User: What surface does this 69-residue minibinder cover on its target, a DUF7079 domain-containing protein from Pseudomonas?

Target: MKRELSPAELYELRATLSWIFVHTGVDFPYIASKVEGYDPEQIKDILYAEVAVICAGNLECVLPPNWTGFDPDALNQDIEQMLLAIQNSWIRRQLHKMHAAWLRYSYREVWDDITAHCEGWR

Starting binder: SRFLRLFIRMMASLRRRIRALGKESVTEEEYEKLVEEVIEELGDLSDEEKSFIRILARTVLEVYDFLRN

Folding the sequences together gives this model.
């Protein structure tokens, strides 16, 4: 049974995982060091259902490229607004599920790279 | 399901077409034009399915647009 994450923990995890979607290359050992104390399924859900949904546009050439990083306050606020919207709309919830599923597939190497550095998850 | 497979095909085609432009990013007008090209590529879509694809693509863009400010 996964434990409930505090608002502060969620904030930091979202910010940490957002670096995956910046054009500067990804420090997977660092990311692994920040997430390996948590349940892997919770981290995977945050990665693909929250962070990637908001941030993957940076790598998909849909947004102006971000080379310096995502603002953690804005990111957290955007994710919370998205989660409220899907709570209140069945159609938005279905689109979100399909979008997250696409991202799990198309960015699956990201998860493999994180887990390769998480000894506690073996 | 049929809708998930359609969505995946739409996203894969859209990614390919966006990357083929060779730009750092696309405008909203370019994105909408590419969505119409995707609809033609997918083929054999009813008018309702075409409208659904346009709504899906718009919603994906709007989610990404949270970060444009």
């Amino acid at each position: 049974m996964k434990r409930e994450l505090s608002p502060a923990e969620l904030y930091e995890l979202r910010a940490t995982l957002s670096w995956i979607f910046v054009h500067t290359g990804v420090d997977f050992p660092y990311i692994a060091s920040k997430v390996e104390g948590y349940d892997p399924e919770q981290i995977k859900d945050i990665l693909y259902a929250e962070v990637a949904v908001i941030c993957a546009g940076n790598l998909e050439c849909v947004l102006p490229p971000n080379w310096t990083g995502f603002d953690p306050d804005a990111l957290n606020q955007d994710i919370e607004q998205m989660l409220l919207a899907i709570q209140n709309s069945w159609i938005r919830r279905q689109l979100h599920k399909m979008h997250a599923a696409w991202l799990r597939y198309s960015y699956r190497e990201v998860w493999d790279d994180i887990t390769a550095h998480c000894e506690g998850w073996r | 399901s049929r809708f998930l497979r359609l969505f995946i095909r739409m996203m894969a085609s859209l990614r390919r077409r966006i990357r083929a432009l060779g730009k750092e990013s696309v405008t909203e007008e370019e994105y909408e034009k590419l969505v119409e090209e995707v609809i033609e590529e997918l083929g054999d879509l009813s008018d309702e399915e075409k409208s659904f694809i346009r709504i899906l693509a718009r919603t994906v863009l709007e989610v990404y647009d949270f970060l444009r400010n």

Model: It covers a largely hydrophobic surface made of helices and a loop running from C61 to P65. Binder helix 1 lies over target M98 and W102, with its R15 forming a salt bridge to target E60. Binder helix 3 meets target V53, L95 and H99, while binder residues 24 to 26 follow the target loop. All structures and outcomes here are predicted from modeled complexes, not measured. Each variant is compared with the template, the best design so far.

User: What does Y64R do in helix 3?

Model: Y64R ranks worse. The tyrosine nestles among target V53, G57, V62 and L63 and hydrogen bonds to H99. With arginine, the model cannot place the binder reliably. A charge probably suits this mostly nonpolar site poorly.

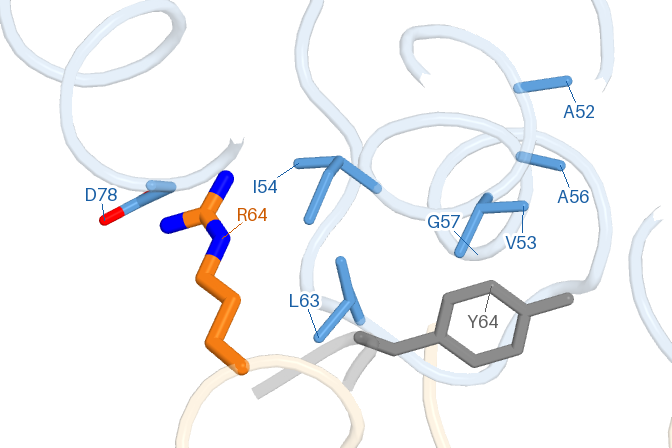
Y64R laid onto the template's pose near target V53, G57 and L63, with the old side chain gray, the new one orange and target residues blue. Dashes in these pictures mark polar contacts in a single prediction; the text goes by what most predictions agree on, which may be fewer bonds.

User: And E24K, in the loop after helix 1?

Model: E24K is a large predicted loss. The glutamate rests against target P65, whereas the variant has no dependable binding arrangement. The substitution reverses a charge, but that contact does not explain the drop.

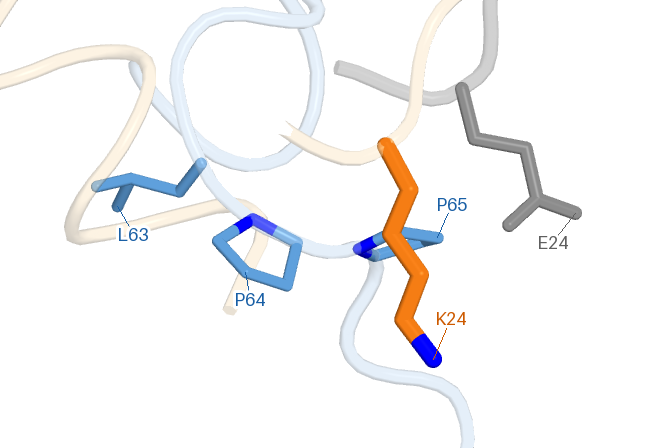
E24K laid onto the template's pose beside target L63, P64 and P65.

User: How about I8F in helix 1?

Model: I8F is predicted to strengthen binding and joins the template. Isoleucine meets only target W102, while phenylalanine also reaches A101 and Y105. Its broad ring plausibly covers this aromatic patch more fully.

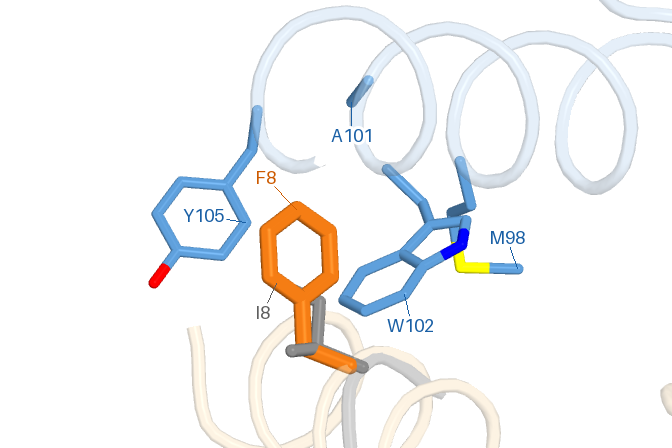
I8F with target A101, W102 and Y105.

User: What about D65M in helix 3?

Model: D65M ranks better and is carried forward. Both side chains only graze target L63, so direct contacts do not account for the gain. Methionine may favor the end of the helix more than aspartate does.

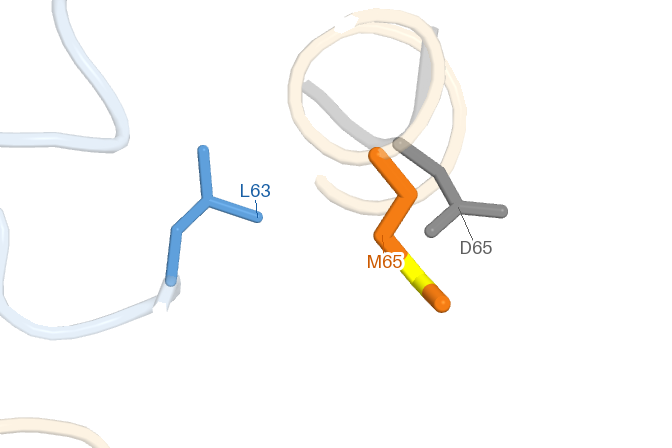
D65M beside target L63.

User: And F66G, just past that helix?

Model: F66G is predicted to be helpful, so the template now carries I8F/D65M/F66G. Phenylalanine lies against target D78, and glycine makes no lasting target contact. Perhaps a nonpolar ring is an awkward neighbor for that carboxylate.

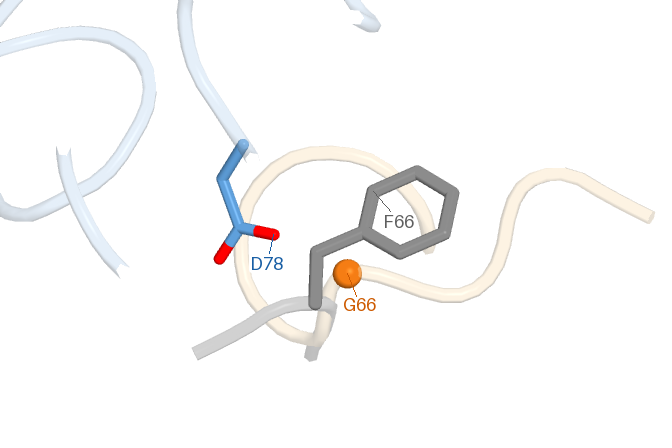
F66G beside target D78.

User: What does E24K do on this template?

Model: Here E24K is predicted to be harmless, though it is not adopted. Lysine leans on target P65 just as glutamate does. The earlier loss apparently depends on the surrounding sequence.

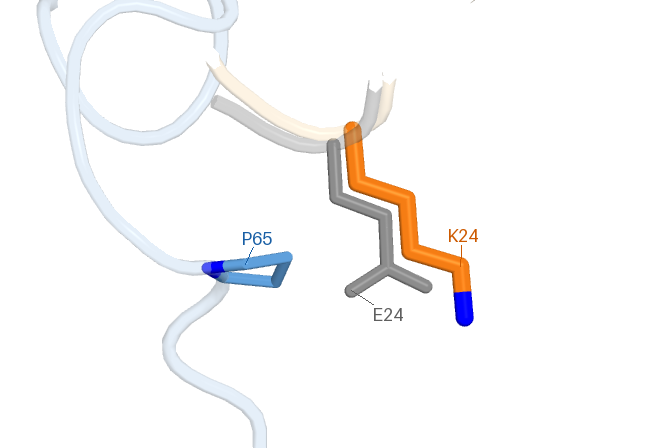
E24K beside target P65.

User: How does M11W fare in helix 1?

Model: M11W ranks far worse. Either residue contacts target W102, but binder F7 loses target L95, even as binder Y64 gains target I54 and L63, and binder L67 gains target D78. The bulky double ring may shift how the binder sits.

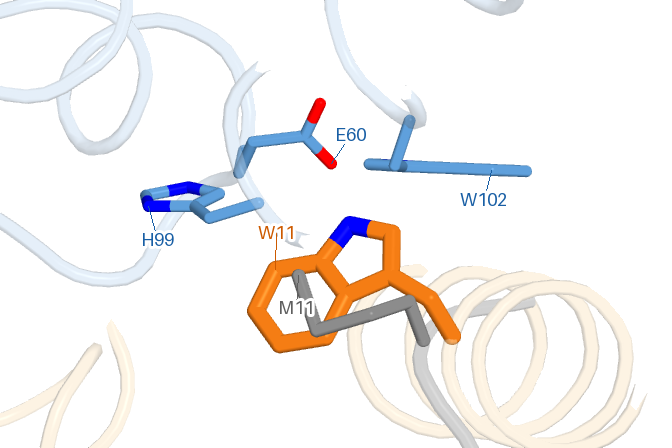
M11W with target E60, H99 and W102.

User: What about S25M in the binder's loop?

Model: S25M is predicted to weaken binding. Serine touches target L63, and methionine extends that to V62 and P64. Binder Y31 and L61 also gain target V62, but binder I18 loses target C61. The added contacts may come at the cost of the original loop fit.

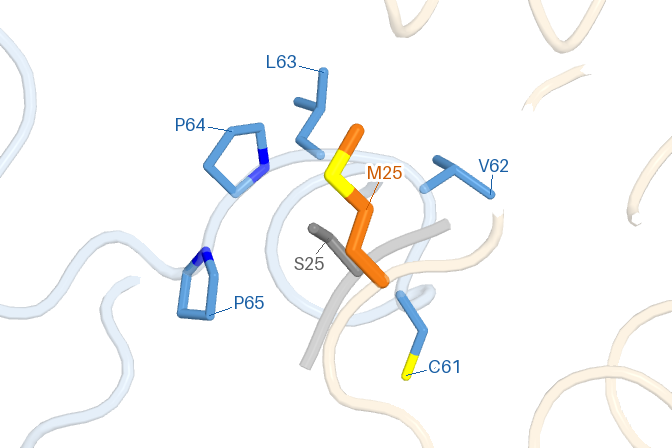
S25M along the target loop from C61 to P65.

User: And L56A in helix 3?

Model: L56A is a large predicted gain and enters the template. Leucine presses against target L95, which alanine hardly reaches. However, binder F52 now settles onto target L95 and M98, and binder F7 gains contact with target W102. A small side chain probably lets those rings seat better.

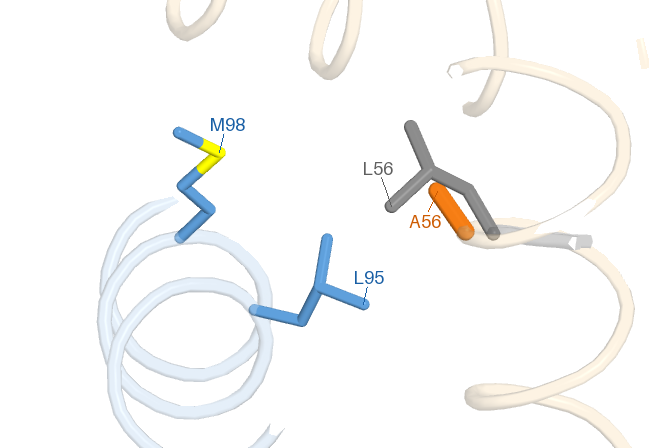
L56A with target L95 and M98.

User: What happens with E24M?

Model: E24M ranks about the same, so glutamate stays. Methionine keeps the contact with target P65 and adds target H23 and W67, but that extra reach brings no evident benefit.

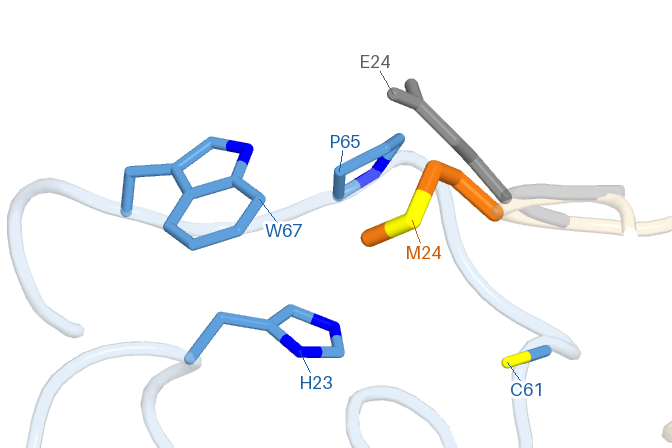
E24M with target H23, P65 and W67.

User: How about M65F?

Model: M65F makes the design much less likely to bind, by the model. Methionine skims target L63, whereas phenylalanine engages target C61. Binder V26 loses its backbone hydrogen bond to that cysteine, binder A12 loses target W102, and binder Y64 trades target V53 for E60. The ring seems to disturb the pairing of the two loops.

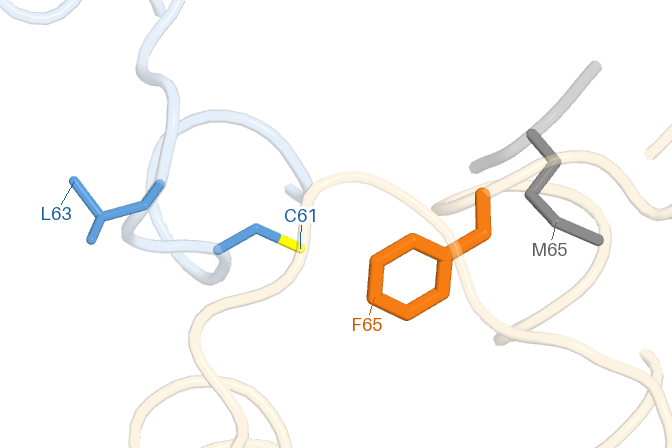
M65F with target C61 and L63.

User: And L67F, in the binder's tail?

Model: L67F is predicted to be neutral and is not kept. On this template, leucine only brushes target D78. Phenylalanine lies against target D78, Q81 and M82, a partly polar patch that may offer a ring little reward.

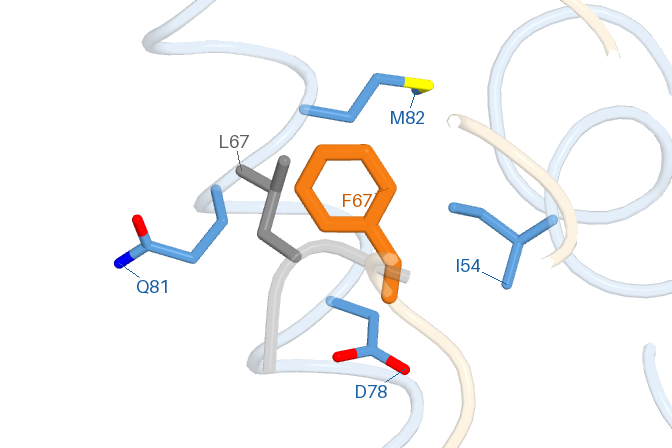
L67F with target D78, Q81 and M82.

User: What does E24K do with L56A present?

Model: E24K leaves the ranking essentially unchanged, and the template stands. Both residues touch target P65, suggesting that the charge here matters little in this background.

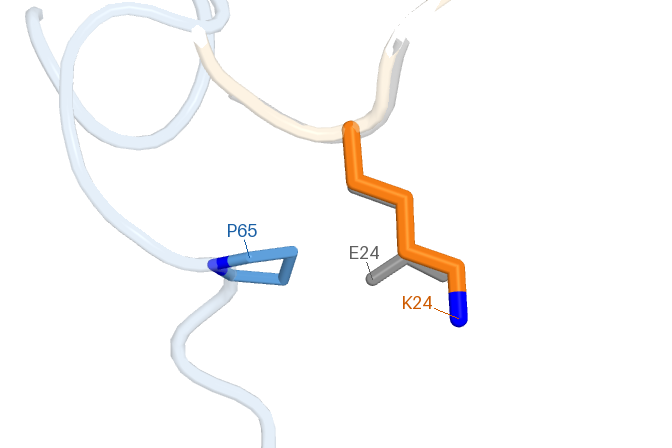
E24K next to target P65.

User: What about M11Y?

Model: M11Y is predicted to be harmless, but methionine stays. Tyrosine retains target W102 and adds E60, while binder R15 gains target W102 and binder S25 gains target P64. A single ring may fit more easily here than tryptophan's two.

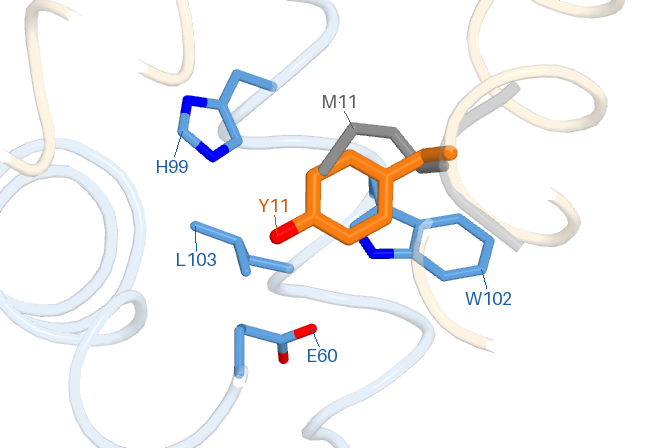
M11Y with target E60, H99 and W102.

User: How does Y64I fare?

Model: Y64I ranks about level with the template and is not adopted. Isoleucine keeps target G57 and V62 and adds L63, giving up target V53, A56 and H99, hydrogen bond included. Binder R15 and S25 again gain target W102 and P64, respectively. Set beside Y64R, this suggests that nonpolar packing matters more than the hydrogen bond, although the templates differ.

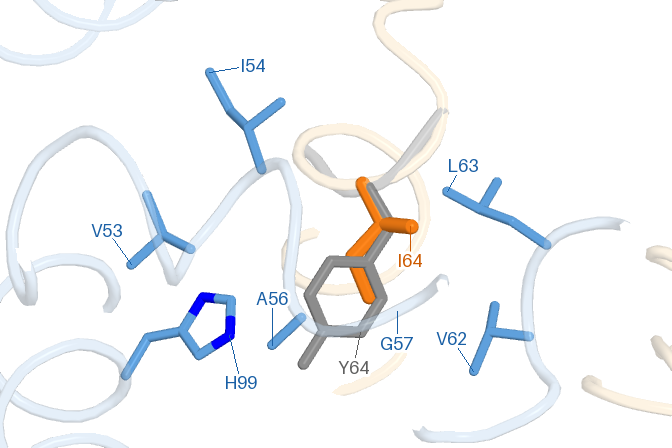
Y64I with target G57, V62, L63 and H99.

User: And A56K in the binder?

Model: A56K is predicted to be very harmful. Lysine makes fuller contact with target L95 than alanine does, but binder F52 loses that same residue. Binder V63 and Y64 also lose target I54 and V53, respectively. Like leucine, a long side chain here probably keeps helix 3 from settling.

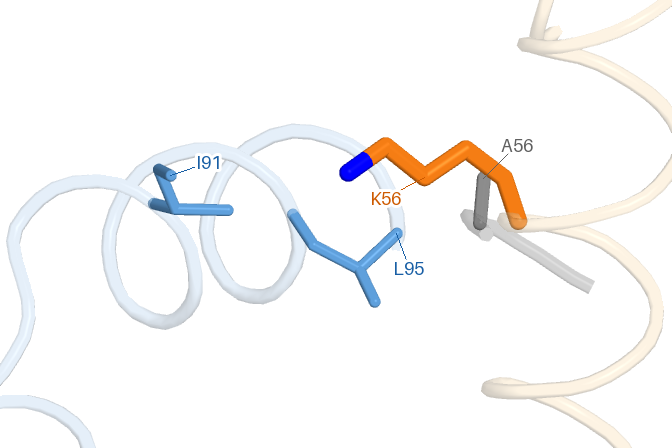
A56K with target I91 and L95.

User: What does K23M do in the loop after helix 1?

Model: K23M brings no clear predicted change, so lysine remains. Both side chains scarcely reach target C61, which suggests a peripheral position.

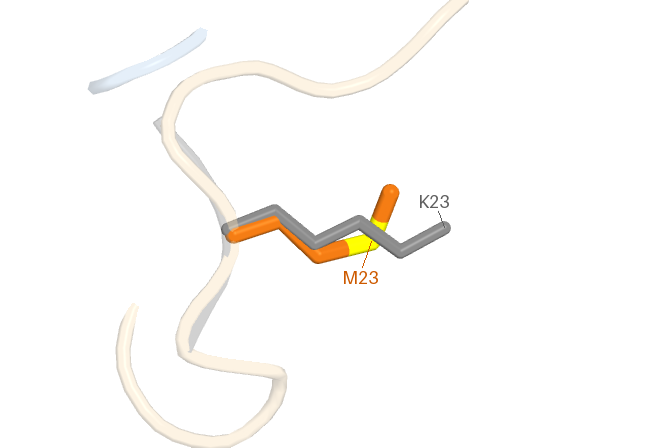
K23M, with no target residue close enough to be drawn.

User: And K23R?

Model: K23R also ranks about the same and is left out. Arginine, like lysine, only grazes target C61. Binder V26 moves its backbone hydrogen bond from target C61 to V62 and rests against that valine, while binder S25 gains target P64. The loops appear to tolerate either pairing.

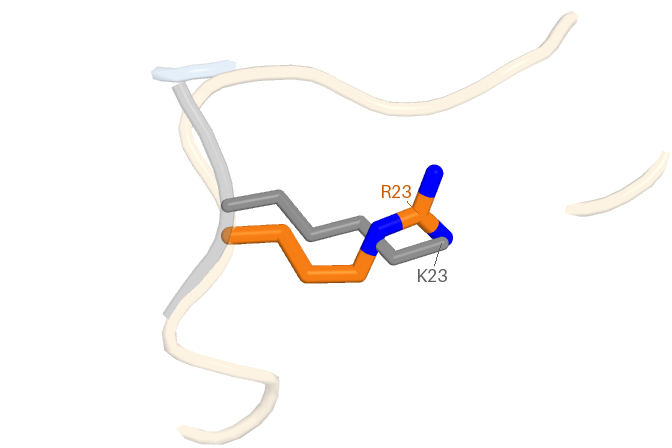
K23R, with no target residue near enough to show.

User: Which design ranks best overall, and what does this target want from a binder?

Model: The best is I8F/L56A/D65M/F66G, which ranks far better than the start and has a confidently predicted interface.

Its sequence: SRFLRLFFRMMASLRRRIRALGKESVTEEEYEKLVEEVIEELGDLSDEEKSFIRIAARTVLEVYMGLRN

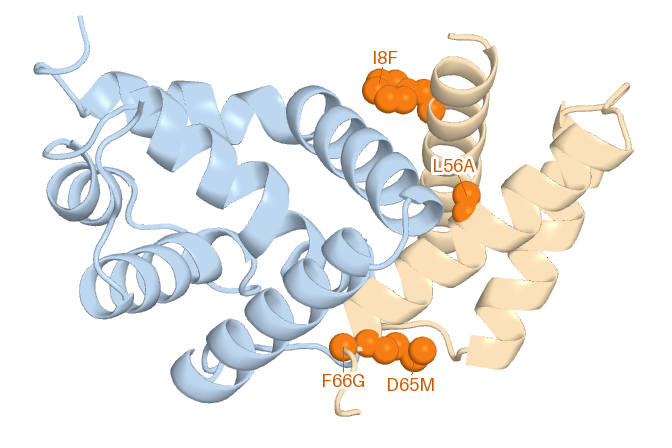
The whole final complex, with the target pale blue, the binder pale orange and the side chains that differ from the start as orange spheres.

The predictions favor hydrophobic cover around target W102, supplied by binder F7, F8, M11 and A12. Phenylalanine outranks isoleucine at position 8, and position 11 accepts methionine or tyrosine. On helix 3, they favor a small residue at 56, apparently so that binder F52 can reach target L95 and M98. Binder V63 covers target V53 and I54, and either tyrosine or isoleucine suits position 64.

The modeled interface also holds a backbone hydrogen bond from binder V26 to the target loop, plus salt bridges from binder R15, E62 and R68 to target E60, R92 and D78, respectively, though no variant tests these residues directly. Near the binder's end, methionine is preferred at 65 and glycine at 66. Binder positions 23, 24 and 67 tolerate the substitutions tried on the best design.

The predictions disfavor tryptophan at binder position 11, methionine at 25, leucine or lysine at 56, arginine at 64, and phenylalanine at 65 or 66. Across these variants, a side chain's own contacts are a poor guide unless the rest of the interface is considered too.